Client: This site on a DUF3848 domain-containing protein from Bacillota mixes greasy, aromatic and charged side chains on a mostly helical surface. How does a binder cover the greasy parts while satisfying polar groups that would otherwise have water?

The target is: MNYQEYRQSLNQRLTDKVQRELSSFREEMQAKTPQEIYDAAYQIAMKNEIADCFSNADYSPQAAKAFMKSPNLLQDVYEEWLGREDSHMDELRQTIADFKSYMVKTEKILSGKER

The starting 63-residue minibinder is: SESGMARVQRLGKAFAAILNLMQDQIDKNTDKKQKKKDEELYAEAAENFAAILKALEERAKAS

In silico complex, binder last:
């Protein structure tokens, strides 16, 4: 097996692993109440996106092997994503900050403090 | 852009999957009171998802 075949083989095994983890997560959701499913909406959407990322990736053999050591790679990546400031939370925080500035400015105008 | 619309379409599929999961559990439930409560939740979720998709679609058109 040449290097390119070896690399593609490892990436395929990694994709298969993540897909099995996604399937297991979906089975867990099928036992939840409608409220629990709705509360998990972000997690469901993000785990689908993460799995798609792995399906389209081309990691070095060293990186692919390291990823395969995780017992639940999908969950580990999701938890890492939640802890990062560069997610949707950064955009949300900026939106709140912009809206706060608008609300303070509007309050000042309405109260007549610009006299 | 094509990238912004592709994101809207992927998110729409995820929202549809979530609503389908909720509907499946609602359909299985025989408790009339709980079923009505969950149907109200379904309607709320569908309305919120539609609003999010509309906002994202408008943003994609603007860019």
């Amino acid at each position: 097996m040449n290097y390119q075949e070896y690399r593609q083989s490892l990436n395929q095994r990694l994709t298969d692993k993540v897909q099995r983890e996604l399937s297991s997560f979906r089975e867990e959701m099928q036992a939840k109440t409608p409220q629990e499913i709705y509360d998990a909406a972000y997690q469901i959407a993000m785990k689908n996106e993460i799995a798609d990322c792995f399906s389209n990736a081309d990691y070095s053999p060293q990186a692919a092997k390291a990823f395969m050591k995780s017992p639940n790679l999908l969950q580990d990546v999701y938890e890492e994503w939640l802890g990062r400031e560069d997610s949707h939370m950064d955009e949300l925080r900026q939106t709140i900050a912009d809206f706060k500035s608008y609300m303070v400015k509007t309050e000042k105008i309405l109260s007549g403090k610009e006299r | 852009s094509e990238s912004g619309m592709a994101r809207v379409q992927r998110l729409g599929k995820a929202f549809a999957a979530i609503l389908n999961l909720m509907q499946d559990q609602i359909d299985k439930n025989t408790d009339k009171k709980q079923k009505k409560k969950d149907e109200e939740l379904y309607a709320e979720a569908a309305e919120n998802f539609a609003a999010i998709l509309k906002a994202l679609e408008e943003r994609a058109k603007a860019s």

Consultant: We can compare each variant with the reference, the best design up to that point. All structures and effects on binding here come from computer prediction, and none from measurement.

Client: In the binder, Leu21 on helix 1 touches target Ile37, and Asp38 on helix 2 touches target Pro34. After Leu21→Val and Asp38→His, does it bind more or less avidly?

Consultant: Far less avidly, the prediction suggests, with no reliable placement on the target. Valine may fall short of one contact and histidine may crowd the other, but either could be responsible.

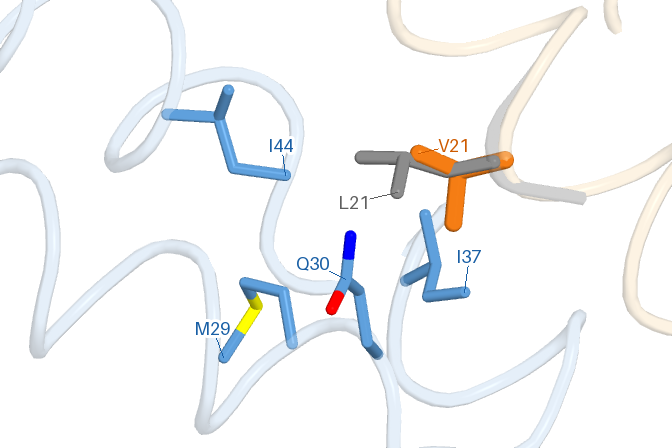
Leu21→Val laid onto the reference pose, with the old side chain gray, the new one orange, and target Met29, Gln30, Ile37 and Ile44 blue. These views use one predicted model apiece and draw its polar contacts as dashes; only those that persist from model to model count as bonds in the text.

Client: Binder Met22 and Leu41 both meet target Pro34 and Tyr38, and reach Ile37 and Gln35 respectively. Would the binder bind better or worse after Met22→Trp and Leu41→Met?

Consultant: Much worse, as modelled, and no convincing complex forms. Tryptophan may be too bulky here, though its effect isn't isolated.

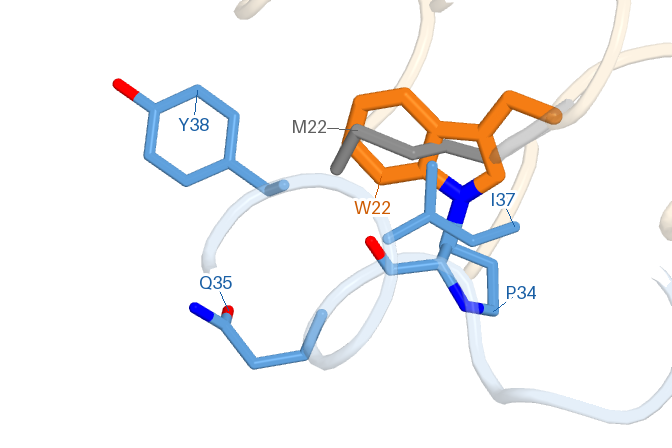
Met22→Trp beside target Pro34, Gln35, Ile37 and Tyr38.

Client: Binder Arg10 forms a salt bridge with target Glu49, while Leu41 lies against target Pro34, Gln35 and Tyr38. Good or bad for binding: Arg10→Leu with Leu41→Phe?

Consultant: Very bad, by prediction. The binder's position becomes uncertain, perhaps through losing the charge pair, adding a large ring, or both.

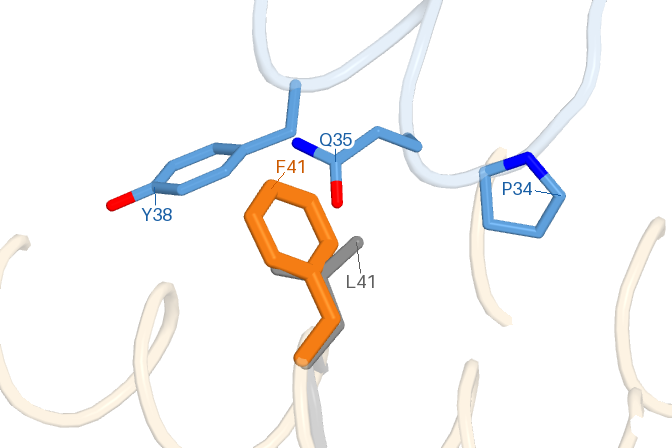
Leu41→Phe laid onto the reference pose, near target Pro34, Gln35 and Tyr38.

Client: Ala17, on binder helix 1, has no steady partner. Does the Ala17→Glu variant gain or lose affinity?

Consultant: It gains a great deal of predicted affinity and becomes the reference. Glu17 rests against target Arg26, forms a salt bridge with it, and hydrogen-bonds to target Asn48. The carboxylate probably satisfies polar groups beyond the reach of alanine's methyl.

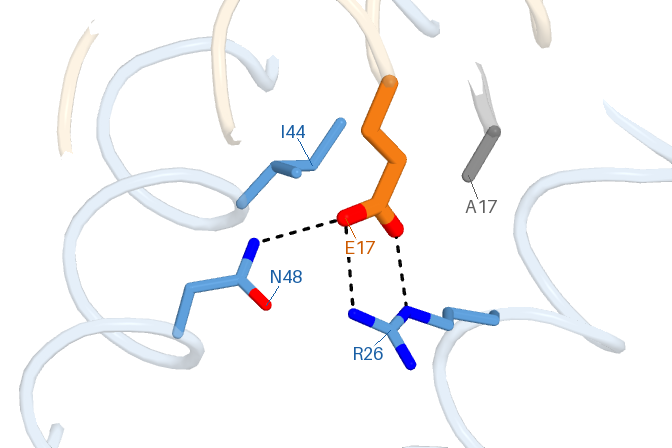
Ala17→Glu with target Arg26, Ile44 and Asn48.

Client: Binder Gln25 hydrogen-bonds to the backbone of target Gln30 and touches Pro34. How does Gln25→Glu alter the interaction?

Consultant: The predicted interaction is diminished. Glu25 contacts target Gln30, Pro34 and Ile37, but the hydrogen bond is gone. Glutamine's amide can donate to a backbone carbonyl and a carboxylate cannot, which likely explains the loss.

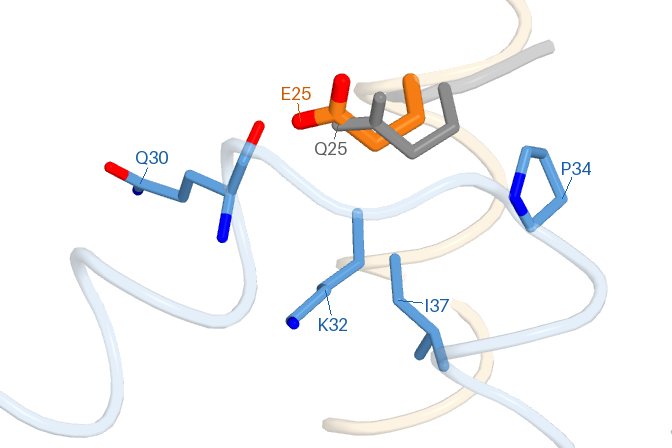
Gln25→Glu among target Gln30, Lys32, Pro34 and Ile37.

Client: Ala45, on binder helix 2, sits against target Tyr38. Is binding more or less avid after Ala45→Trp?

Consultant: Far less avid in the model, which finds no dependable arrangement. A space that suits a methyl group probably cannot hold an indole ring.

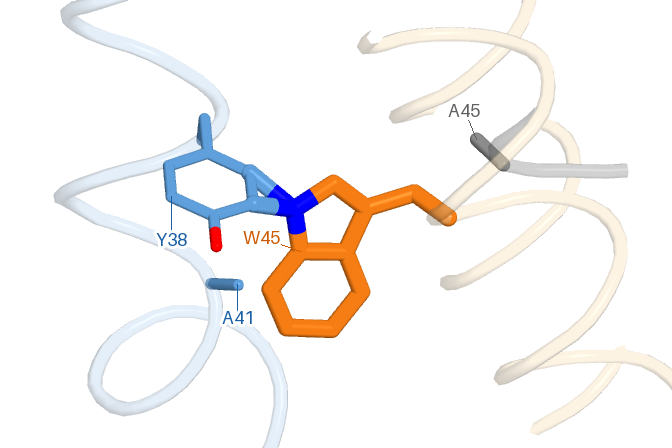
Binder Ala45→Trp near target Tyr38 and Ala41.

Client: Back to binder Leu41, against target Pro34, Gln35 and Tyr38. Would the binder bind better or worse after Leu41→Lys alone?

Consultant: Much worse, according to the prediction, with no trustworthy placement. Lysine presumably brings a charge where leucine's branched hydrocarbon covers the proline and tyrosine rings, and taking water away from a charge is costly.

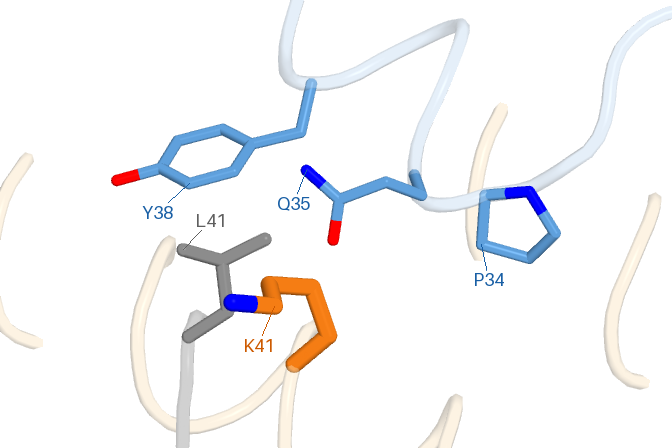
Leu41→Lys facing target Pro34, Gln35 and Tyr38.

Client: Binder Asp38 touches only target Pro34. Is Asp38→Ala good or bad for binding?

Consultant: Very bad, as computed, leaving the binding mode unresolved. That contact alone doesn't explain so large an effect.

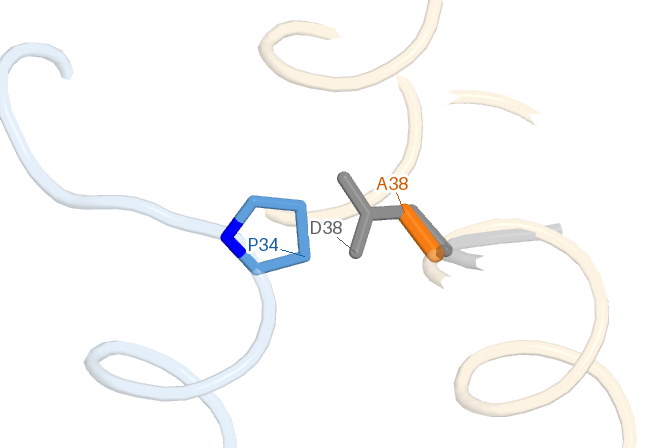
Asp38→Ala next to target Pro34.

Client: Binder Glu17 engages target Arg26 and Asn48, and its neighbour Ile18 lies on target Ala41 and Ile44. Tell me whether Glu17→Thr with Ile18→Ala gains or loses affinity.

Consultant: It is predicted to lose affinity heavily, and no clear pose emerges. Threonine cannot form the salt bridge and alanine likely leaves a hydrophobic gap, but their shares of the loss are unknown.

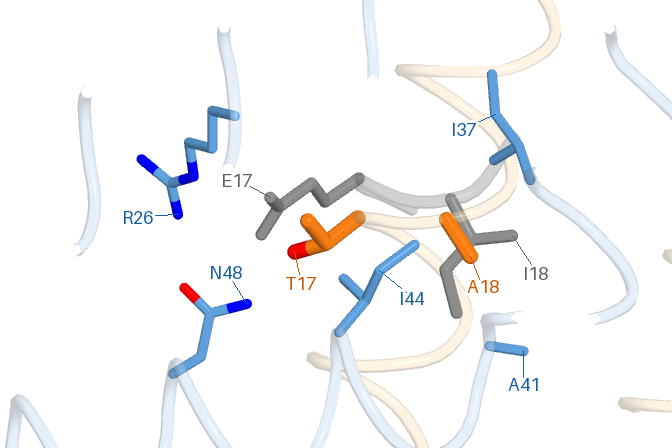
Glu17→Thr and Ile18→Ala with target Arg26, Ile37, Ala41, Ile44 and Asn48.

Client: Early in binder helix 1, Ser3 has no lasting contact and Arg7 just grazes target Glu49. State how Ser3→Glu with Arg7→Phe alters the interaction.

Consultant: The modelled interaction is enhanced, and both mutations join Glu17 in the reference. Phe7 lies against target Glu49 and Met89, while Glu3 finds no steady partner. Elsewhere, binder Glu17 loses its packing against target Arg26, though not the salt bridge, and binder Leu21 loses a contact with target Met29. The surface covered by the ring plausibly helps, but neither mutation appears alone.

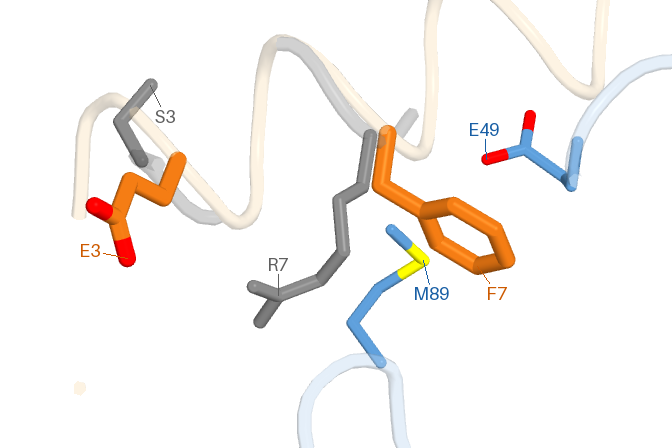
Arg7→Phe and Ser3→Glu, with target Glu49 and Met89.

Client: Binder Gln25 still meets target Pro34 and the Gln30 backbone. After Gln25→Asp, does the binder hold on more or less avidly?

Consultant: Far less avidly, it seems from the prediction, which cannot place it securely. Like glutamate, aspartate lacks the amide donor, and its shorter reach may sacrifice packing too.

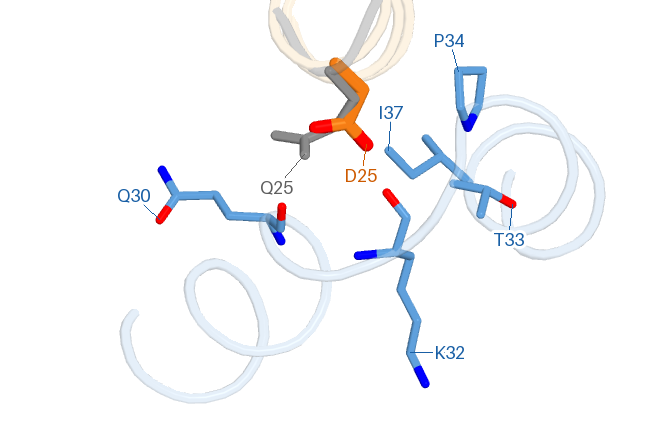
Gln25→Asp amid target Gln30, Lys32, Thr33, Pro34 and Ile37.

Client: Ala14, on binder helix 1, rests on target Ala45. Would the binder bind better or worse after Ala14→Ser?

Consultant: Much better, by prediction, so Ser14 enters the reference. It keeps that contact and adds a hydrogen bond to target Asn48, also a partner of binder Glu17. Serine seems small enough to preserve the fit while supplying a useful hydroxyl.

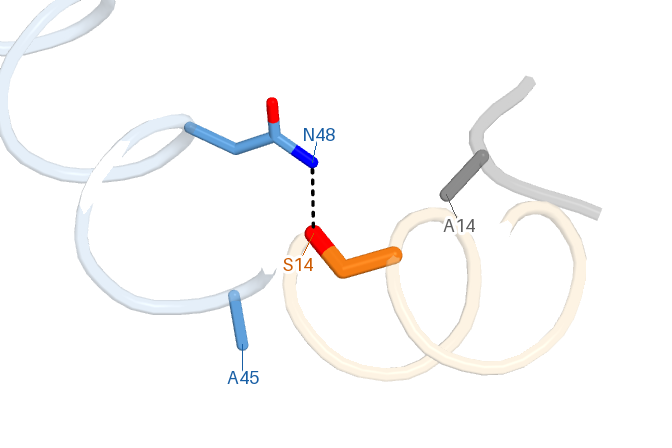
Ala14→Ser with target Ala45 and Asn48.

Client: Binder Leu21 touches target Ile37, and Met22 spans target Pro34, Ile37 and Tyr38. Good or bad: Leu21→Tyr with Met22→Ile?

Consultant: Neither; predicted binding is about the same, and the reference stays. Tyr21 reaches target Met29, Gln30, Ile37 and Ile44, and Ile22 keeps methionine's partners, but binder Ile26 loses target Pro34. Gains and losses may cancel.

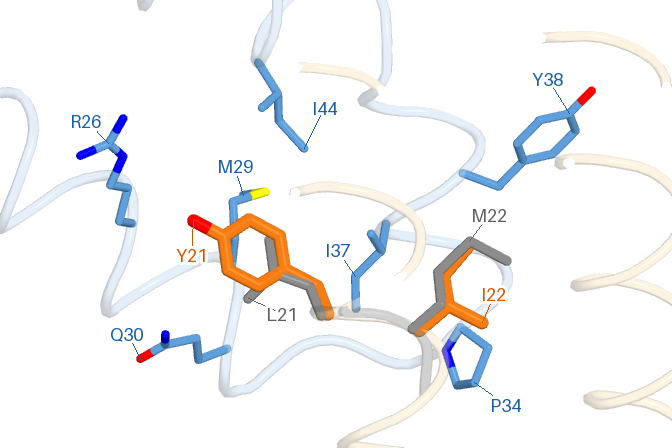
Leu21→Tyr and Met22→Ile, with target residues including Met29, Pro34, Ile37 and Tyr38.

Client: With binder Met22 still on target Pro34, Ile37 and Tyr38, does Met22→Phe gain or lose affinity?

Consultant: It loses a great deal of computed affinity. Phe22 keeps Pro34 and Tyr38 but misses Ile37, and binder Ile26 again parts from Pro34. Since that last change also occurs in the neutral variant carrying Ile22, the likelier problem is a rigid ring fitting poorly where an aliphatic chain sits well.

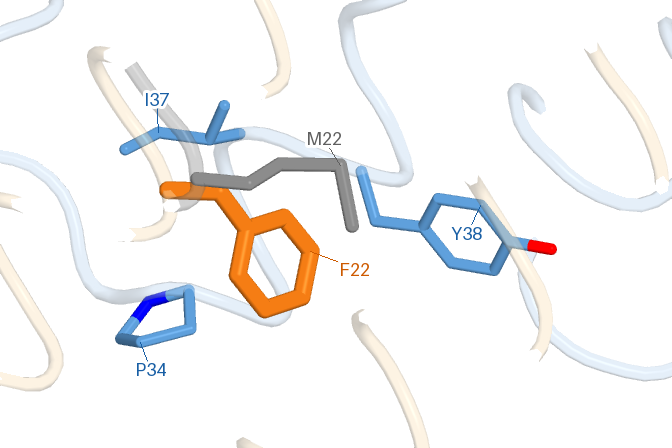
Met22→Phe beside target Pro34, Ile37 and Tyr38.

Client: How does Asp38→Val, at that binder helix 2 contact with target Pro34, alter the interaction?

Consultant: The predicted interaction is greatly diminished, with no credible bound arrangement. Both alanine and valine fare badly, so aspartate's charge or polarity may matter in a way the contacts don't reveal.

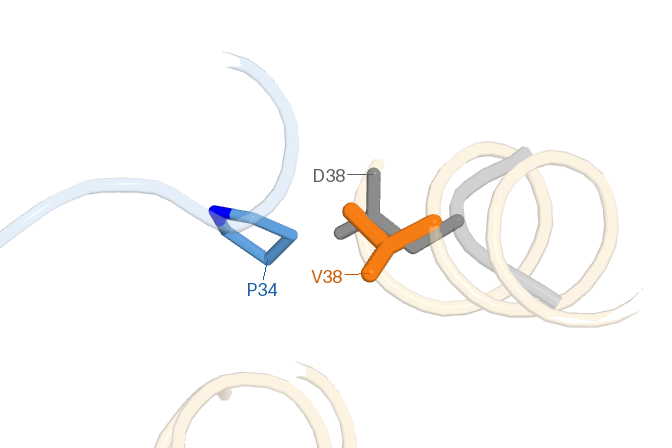
Asp38→Val next to target Pro34.

Client: Leu56, late in binder helix 2, touches target Phe99 in the reference. More or less avid after Leu56→Phe?

Consultant: Apparently neither; modelled binding looks unchanged, and the reference keeps leucine. Phe56 has no lasting partner on the target, while binder Leu21 picks up target Gln30. The Phe99 contact may contribute little, or its loss may be offset.

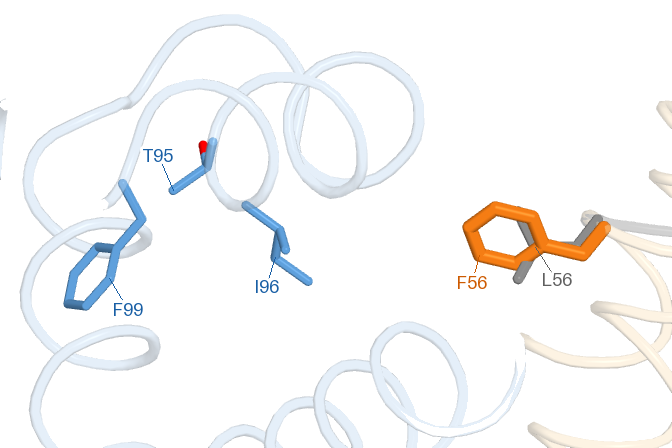
Leu56→Phe with target Thr95, Ile96 and Phe99.

Client: Binder Arg10 now forms salt bridges with target Glu49 and Asp52, and Met22 covers target Pro34, Ile37 and Tyr38. Would the binder bind better or worse after Arg10→Tyr and Met22→Ile?

Consultant: Worse, the model indicates. Tyr10 leans on Glu49 with neither salt bridge, Ile22 retains methionine's partners, the binder shifts, and its Ile26 loses target Pro34. Ile22 is tolerated alongside Tyr21, which points toward the missing arginine without proving it.

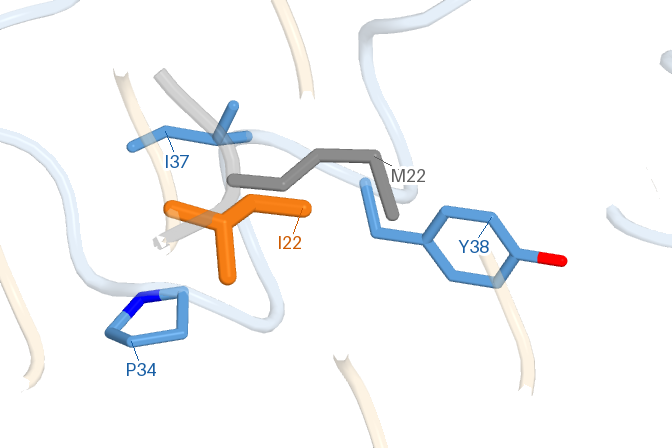
Met22→Ile near target Pro34, Ile37 and Tyr38.

Client: Which design is best overall?

Consultant: The one carrying Ser3→Glu, Arg7→Phe, Ala14→Ser and Ala17→Glu. It is predicted to bind far better than the start, with a confidently modelled interface.

Its sequence is: SEEGMAFVQRLGKSFAEILNLMQDQIDKNTDKKQKKKDEELYAEAAENFAAILKALEERAKAS

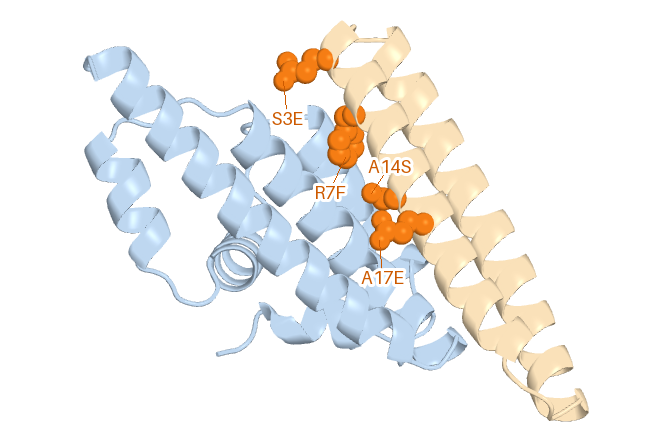
The whole final complex, with the target pale blue, the binder pale orange, and side chains that differ from the start as orange spheres.

Client: So what does this target want from a binder?

Consultant: The predictions favor a closely fitted hydrophobic patch with matched polar partners beside it. Binder Ile18, Leu21, Met22, Ile26, Leu41, Ala45 and Phe49 cover the surface around target Pro34, Ile37, Tyr38, Ala41 and Ile44, while binder Asn48 hydrogen-bonds to that tyrosine.

The clearest predicted gains come from a small hydroxyl at binder position 14 for target Asn48, and a carboxylate at 17 for target Arg26 and Asn48. The models also favor glutamine's amide at 25, aspartate at 38, probably arginine at 10 for target Glu49 and Asp52, and binder Phe7 together with Glu3.

On the binder, they argue against aromatic bulk at 22 or 45, lysine at 41, acids at 25, and small nonpolar replacements at 38. Touching more of the target is not enough in itself to improve predicted binding: the side chain has to suit the space and the chemistry it meets.